User: The target is the protein component of bacterial ribonuclease P, the enzyme that trims precursor tRNAs. The site spans a helix, a strand and the loop after it, and the binder is a nanobody.

Target sequence: MALKLFTIKKRSTFVMVRKLGSYIKGKNINVQILHNQNLEKSIGVGYTASKKIGNAVKRNKAKRIMRELARKIIINGKINSYYVLIAKSSLLDEKFSNLLIELKEKIND

Starting nanobody: EVQVVESGGGLVQPGGSLRLSCAASGFSFDFSGTVLAWYRQAPGNQHERVAIIGPGGNTSYRDSVKGRFTISRDNAKNTGYLQMNSLKSEDTAVYYCATLSLGGGDDDDGKLYWGQGTQVTVSS

The two are predicted to dock like this:
Amino acid sequence: MALKLFTIKKRSTFVMVRKLGSYIKGKNINVQILHNQNLEKSIGVGYTASKKIGNAVKRNKAKRIMRELARKIIINGKINSYYVLIAKSSLLDEKFSNLLIELKEKIND
Amino acid sequence: EVQVVESGGGLVQPGGSLRLSCAASGFSFDFSGTVLAWYRQAPGNQHERVAIIGPGGNTSYRDSVKGRFTISRDNAKNTGYLQMNSLKSEDTAVYYCATLSLGGGDDDDGKLYWGQGTQVTVSS
Repeated sequence: MALKLFTIKKRSTFVMVRKLGSYIKGKNINVQILHNQNLEKSIGVGYTASKKIGNAVKRNKAKRIMRELARKIIINGKINSYYVLIAKSSLLDEKFSNLLIELKEKIND
Repeated sequence: EVQVVESGGGLVQPGGSLRLSCAASGFSFDFSGTVLAWYRQAPGNQHERVAIIGPGGNTSYRDSVKGRFTISRDNAKNTGYLQMNSLKSEDTAVYYCATLSLGGGDDDDGKLYWGQGTQVTVSS
């Protein structure tokens, strides 16, 4: 269990996770994961939304949903890791309970 | 074009040591600004990341190699290294070096360059 979640802010960290990490494709959420980072037993979480989702209001709503998912699911992920959650356009139309199940399955592989 | 070449692999007995090198070259390539990573792949397995060193020298290691492996870089020589000590049979794999440009320039859009690999075999 992580001591804390923190939000990835730097573009360089997003690039590193995308290029060096693992990629897990999903119905509503894609996940990029980079393990074994020196994060003092914490987990870094990034949130991105496809332009295909719509305007800024819709993209911000998607990110808000993903932050709530992270608090419930990614907190139990592997420590010293980066997780980037990528909202697909279908995310806004999906029940939150189904999103929880989807994300839990992706990080428990 | 950026080229990455690994060297230093070989056959070693358990408990032994090897030092891998990763030489990078290319016109306008800023090695000092890259993330350097070592990956390995044993037959039948997926690639696994072994170690990462960032442009500022921050390092990260796979748990199974912590305390035994040390990643380093010499930016003046455009070269990275993986010092492998206390080698075990499970360390047998082809080791690959990757350099990642983190972006910020016109020609540098977060590009990842891989070498061809160098074989490390740990066997009695």

How do they meet?

Expert: All structures and binding outcomes here are computed predictions, not measurements. With each chain numbered sequentially, not by an antibody scheme, binder Val35, Leu100, Leu102 and Leu112 cover target Val15, Met16, Lys19 and Leu20 on the helix. Binder Arg49 and Ile52 lie against target Leu34 on the strand, and CDR2 reaches the loop.

User: Binder Ser60 in CDR2 rests on target Gln37 and hydrogen-bonds to the Asn38 backbone. What is the impact of changing serine 60 to glycine?

Expert: Predicted binding strength increases greatly, and the edit is kept. Gly60 only grazes target Asn36, but binder Tyr61 gains a backbone-to-backbone hydrogen bond with that residue, while binder Leu102 loses its backbone bond to target Arg11. Removing the side chain may let CDR2 settle closer to the loop.

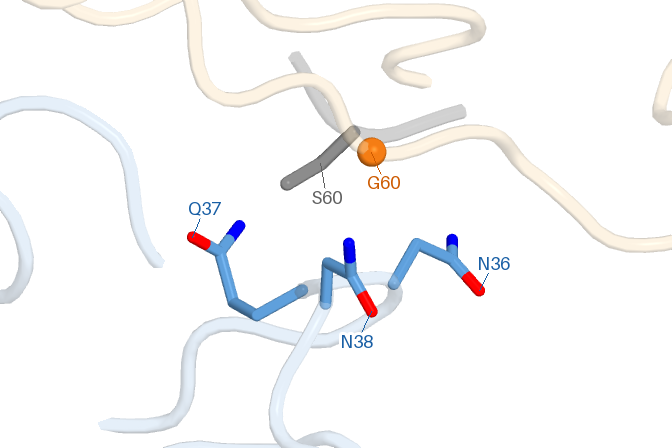
Serine 60 to glycine, with the old residue gray, the new one orange, and target Asn36, Gln37 and Asn38 blue. These views use one predicted model apiece and draw its polar contacts as dashes; only those that persist from model to model count as bonds in the text.

User: Binder Thr59 brushes target Asn38, and binder Ser101 has no lasting contact. Up, down or flat for threonine 59 to glutamate with serine 101 to aspartate?

Expert: Up, in the prediction, making this the best design so far. Glu59 still brushes target Asn38 and Asp101 finds no steady partner, so contacts do not explain it. Added negative charge may suit this lysine-rich target.

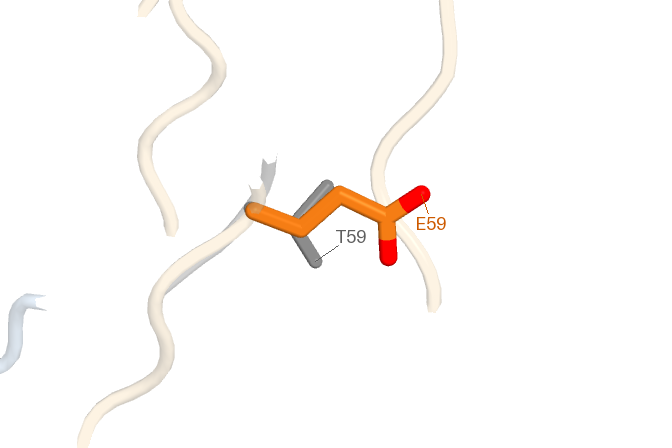
Threonine 59 to glutamate, with no target residue near enough to draw.

User: In CDR3, Leu102 lies against target Ser12 and Val15, and the binder's Asp108 backbone hydrogen-bonds to target Arg11. True or false: leucine 102 to histidine with aspartate 108 to glutamate weakens binding.

Expert: True, it is predicted to bind far less well. No reliable pose emerges. Polar histidine may suit target Val15 poorly, but neither edit is isolated.

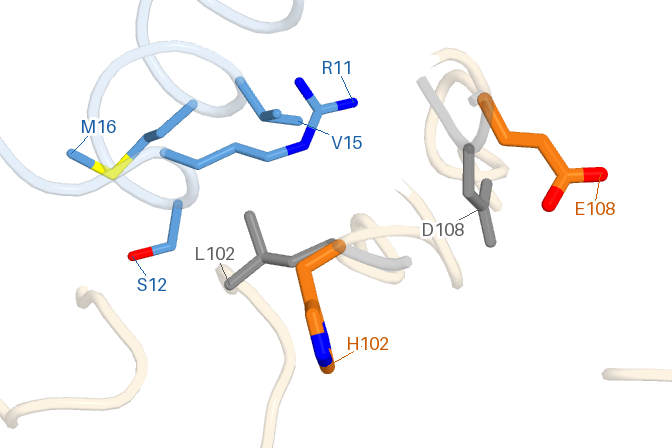
Leucine 102 to histidine and aspartate 108 to glutamate, with target Arg11, Ser12, Val15 and Met16.

User: Binder Glu59 skims target Asn38. What happens with glutamate 59 to asparagine?

Expert: Predicted binding is roughly unchanged, so Glu59 stays. Asparagine makes the same faint contact, suggesting that charge here matters little.

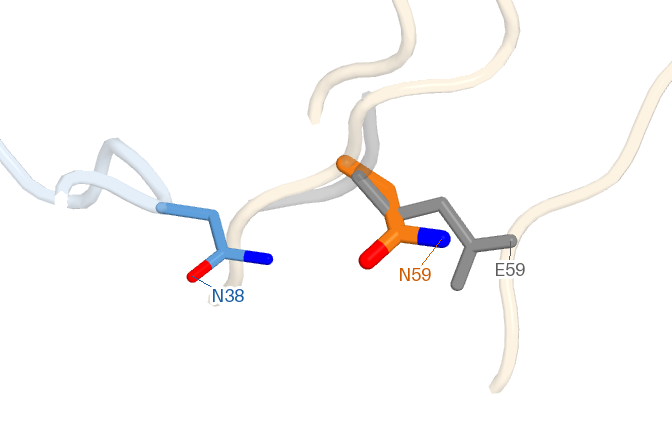
Glutamate 59 to asparagine, beside target Asn38.

User: Binder Gly105 hydrogen-bonds through its backbone to target Arg11, which binder Asp106 grazes. What is the impact of glycine 105 to serine with aspartate 106 to proline?

Expert: Computed binding strength is essentially unaffected, and neither edit is kept. Both contacts persist, probably because they depend little on these side chains.

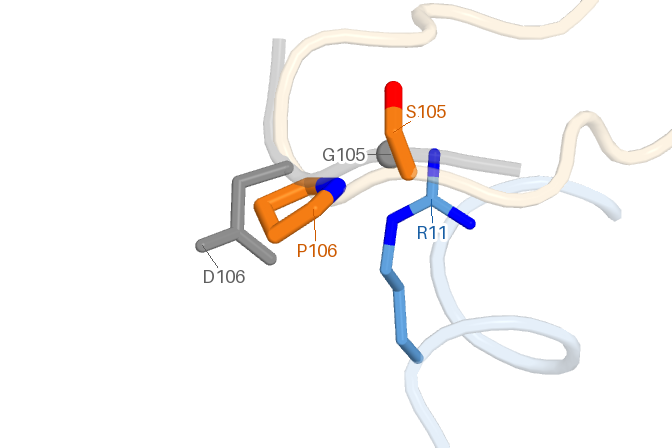
Glycine 105 to serine and aspartate 106 to proline, near target Arg11.

User: Neither Leu36 in CDR1 nor Gly54 in CDR2 steadily touches the target. Up, down or flat for leucine 36 to valine with glycine 54 to leucine?

Expert: Predicted binding goes up, and both edits carry forward. Leu54 now presses on target Met16, Val36 has no steady contact, and binder Asn58 loses one hydrogen bond to target Asn38. Covering the hydrophobic methionine is a plausible reason, though the edits are not separated.

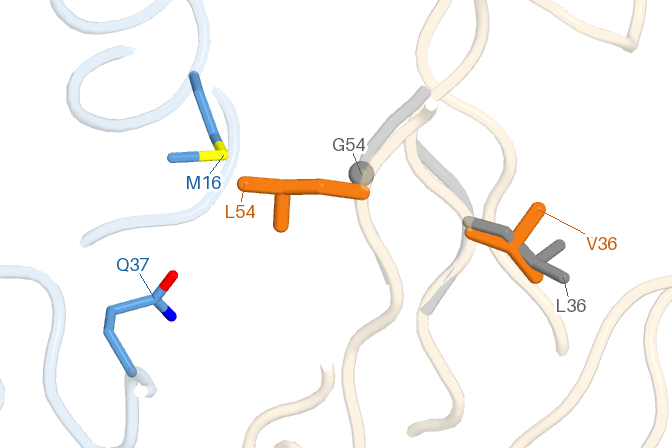
Glycine 54 to leucine and leucine 36 to valine, with target Met16 and Gln37.

User: Binder Tyr61 has its backbone bond to target Asn36, and binder Leu100 sits against target Met16, Lys19 and Leu20. True or false: tyrosine 61 to arginine with leucine 100 to valine falls short of the best design so far.

Expert: True, modelled binding is weaker. Arg61 only grazes target Asn36, and Val100 misses target Met16. Target Leu20 trades binder Leu112 for Val35 and Tyr39, and binder Asn58 regains its bond to target Asn38. Either the shorter side chain at 100 or the altered loop contact could be responsible.

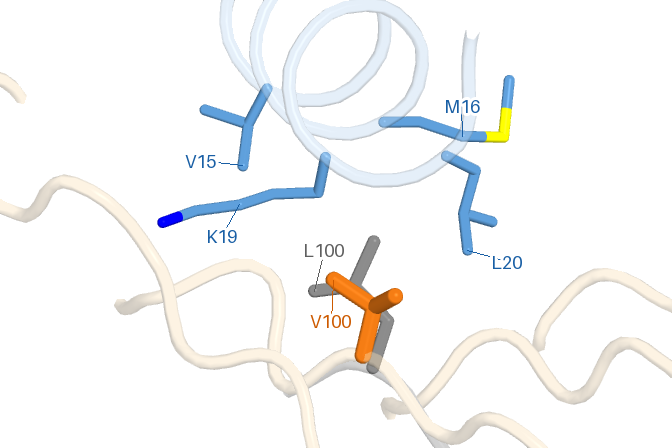
Leucine 100 to valine, with target Val15, Met16, Lys19 and Leu20.

User: Binder Glu59 still only brushes target Asn38. What happens on returning glutamate 59 to threonine?

Expert: Little changes in the prediction, and Glu59 stays. Threonine touches just as lightly, and binder Asn58 regains a hydrogen bond to target Asn38. This hints that Asp101 mattered more in the earlier pair.

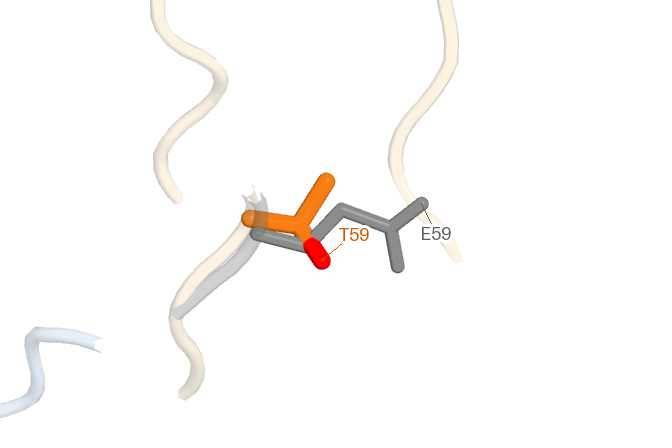
Glutamate 59 to threonine, with no target residue close enough to show.

User: Binder Leu100 contacts target Met16, Lys19 and Leu20, while binder Leu102 contacts target Ser12, Val15 and Met16. What is the impact of leucine 100 to serine with leucine 102 to tryptophan?

Expert: Predicted binding strength drops sharply, with no dependable pose. Serine may leave the hydrophobic patch uncovered, tryptophan may crowd it, or both.

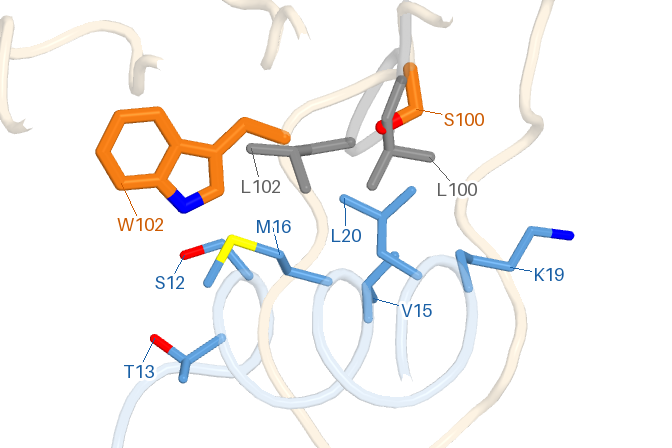
Leucine 100 to serine and leucine 102 to tryptophan, laid onto the earlier pose by target Ser12, Val15, Met16, Lys19 and Leu20.

User: Binder Asn58 leans on target Asn38 and hydrogen-bonds to its backbone. Up, down or flat for asparagine 58 to glycine?

Expert: Down, as modelled. Gly58 has no stable contact, and binder Tyr61 loses its bond to target Asn36, although binder Val35 picks up target Leu20. A side chain at 58 may help hold CDR2 against the loop.

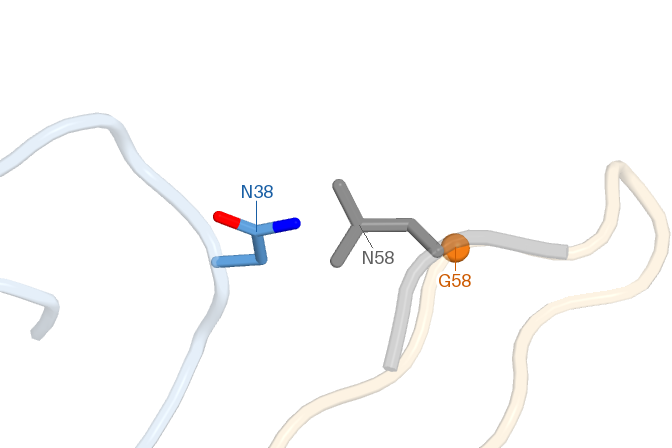
Asparagine 58 to glycine, beside target Asn38.

User: Binder Asn58 holds target Asn38, and binder Gly60 skims target Asn36, Gln37 and Asn38. True or false: asparagine 58 to threonine with glycine 60 to serine weakens binding.

Expert: True, it is expected to bind less well. Thr58 only grazes target Asn38. Ser60 recovers its starting contacts, but binder Tyr61 loses its backbone bond, so serine may be propping the chains apart.

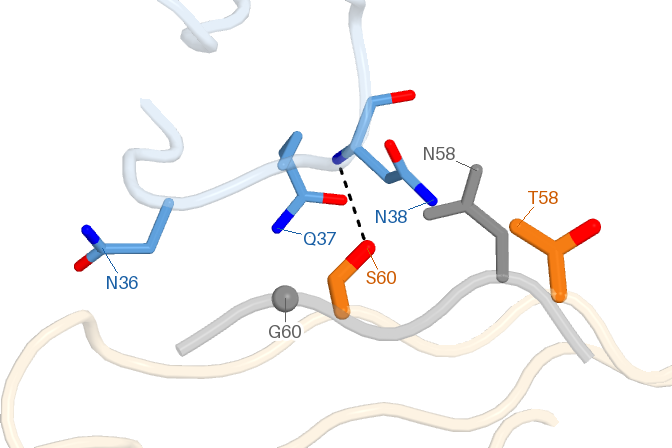
Asparagine 58 to threonine and glycine 60 to serine, with target Asn36, Gln37 and Asn38.

User: Given binder Asn58's hold on target Asn38, what happens with asparagine 58 to serine?

Expert: Predicted binding is about the same, and Asn58 stays. Ser58 lightly touches target Asn38, and the binder's Asp106 backbone gains a bond to target Arg11. Binder Tyr61 loses its bond here too, so that loss alone cannot explain the weaker variants.

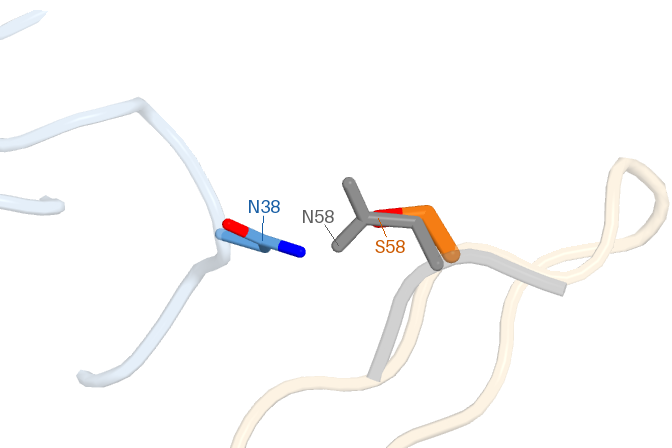
Asparagine 58 to serine, beside target Asn38.

User: Binder Asp107 in CDR3 has no steady partner. What is the impact of aspartate 107 to glutamine?

Expert: Computed binding hardly moves, and the edit is not kept. Gln107 just reaches target Arg11, probably too lightly to matter.

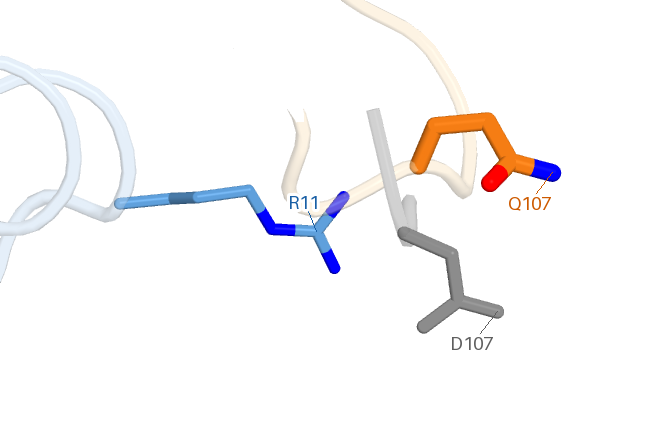
Aspartate 107 to glutamine, near target Arg11.

User: Binder Leu100 nestles among target Met16, Lys19 and Leu20. Up, down or flat for leucine 100 to tyrosine?

Expert: Far down, in the prediction, and the binder cannot be placed reliably. This single edit suggests that the space suits leucine much better than a larger, rigid ring with a polar tip.

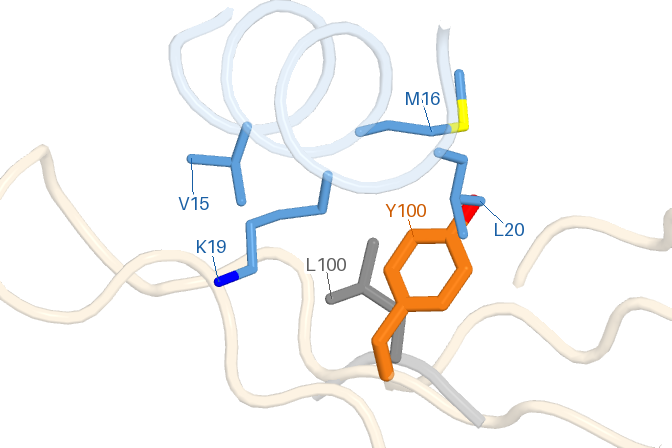
Leucine 100 to tyrosine, laid onto the earlier pose by target Val15, Met16, Lys19 and Leu20.

User: Binder Glu59 and Gly60 both graze the target loop. True or false: glutamate 59 to serine with glycine 60 to serine binds less well than the best design so far.

Expert: True, predicted binding is weaker. Ser59 brushes target Asn38, while Ser60 meets target Gln37 and bonds to the Asn36 backbone. Binder Tyr61 loses its bond, and binder Asn58 switches from the backbone of target Asn38 to its side chain. Since position 59 tolerates other edits, Ser60 is the likelier cause.

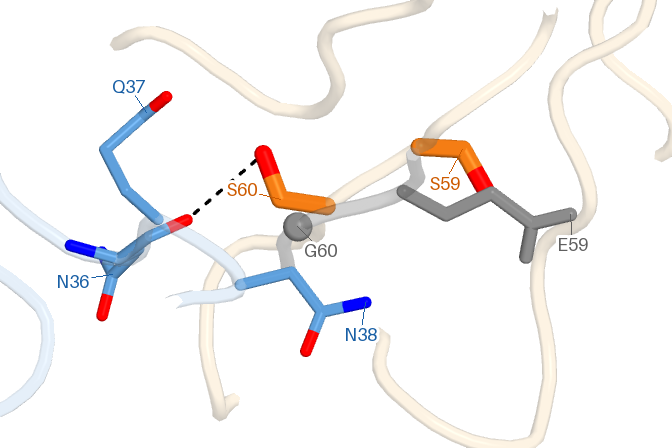
Glutamate 59 to serine and glycine 60 to serine, with target Asn36, Gln37 and Asn38.

User: With binder Asn58 on target Asn38 and binder Gly60 skimming the loop, what happens with asparagine 58 to glycine plus glycine 60 to serine?

Expert: Modelled binding gets weaker. Gly58 loses steady contact, and binder Ser60 meets target Gln37 and replaces binder Tyr61 in bonding to the target's Asn36 backbone. Binder Tyr39 gains packing against target Leu20. Both edits probably cost something, as each residue is disfavored in a single-edit comparison.

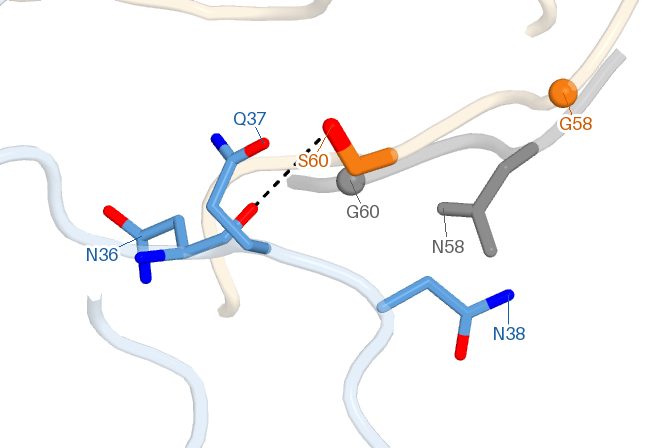
Asparagine 58 to glycine and glycine 60 to serine, with target Asn36, Gln37 and Asn38.

User: From those same loop contacts, what is the impact of asparagine 58 to serine with glycine 60 to serine?

Expert: Predicted binding strength decreases. Ser58 grazes target Asn38, Ser60 resumes its starting contacts, and binder Tyr61 loses its bond. Ser58 alone is tolerated, which points to Ser60.

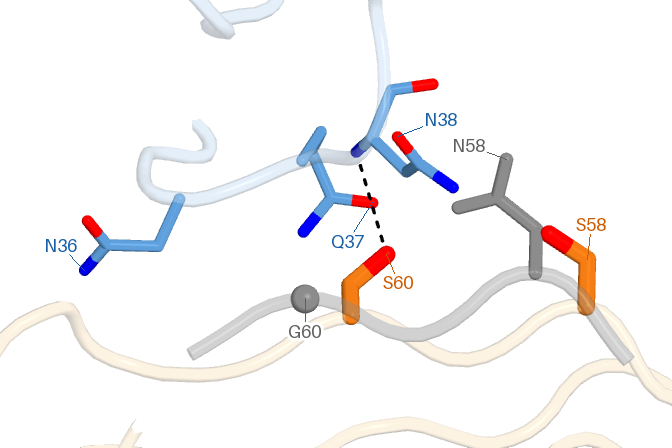
Asparagine 58 to serine and glycine 60 to serine, with target Asn36, Gln37 and Asn38.

User: Binder Gly60 skims the loop, and binder Leu100 touches target Met16, Lys19 and Leu20. Up, down or flat for glycine 60 to serine with leucine 100 to tryptophan?

Expert: Steeply down, as computed, with no trustworthy pose. Other variants restoring Ser60 lose less, so tryptophan's bulk probably adds to the harm.

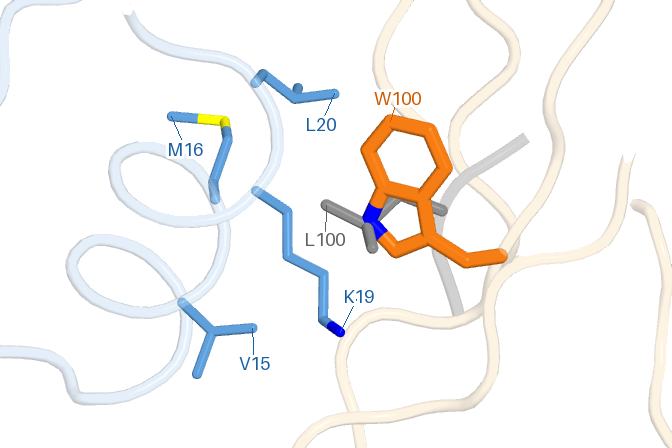
Leucine 100 to tryptophan, with target Val15, Met16, Lys19 and Leu20.

User: Which design is best overall?

Expert: The one combining serine 60 to glycine, threonine 59 to glutamate, serine 101 to aspartate, leucine 36 to valine and glycine 54 to leucine. It is predicted to bind far better than the start, with a confidently modelled interface.

Its sequence: EVQVVESGGGLVQPGGSLRLSCAASGFSFDFSGTVVAWYRQAPGNQHERVAIILPGGNEGYRDSVKGRFTISRDNAKNTGYLQMNSLKSEDTAVYYCATLDLGGGDDDDGKLYWGQGTQVTVSS

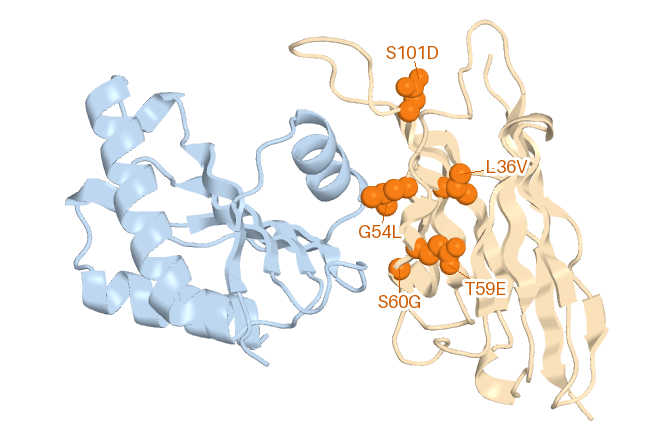
The whole final complex, with the target pale blue, the binder pale orange and side chains that differ from the start as orange spheres.

User: What does this target want from a binder?

Expert: The predictions favor medium-sized aliphatic side chains over target Val15, Met16 and Leu20, supplied by binder Leu100 and Leu102 with Val35, Leu54 and Leu112. At the target loop, they favor glycine at binder position 60, with the Tyr61 backbone free to meet target Asn36, and asparagine or serine at binder position 58.

Polar contacts complete the modelled interface. Binder Tyr39 and Arg49 bond to the backbones of target Leu20 and His35, and binder Asp109 forms a salt bridge with target Arg18, though no variant tests these three. The CDR3 backbone meets target Arg11, and binder positions 59 and 105 to 107 tolerate the edits tried.

The predictions argue against serine at 60, glycine at 58 and, above all, aromatic bulk at 100. Shrinking Leu100 or replacing Leu102 also looks risky, although that evidence comes only from paired edits.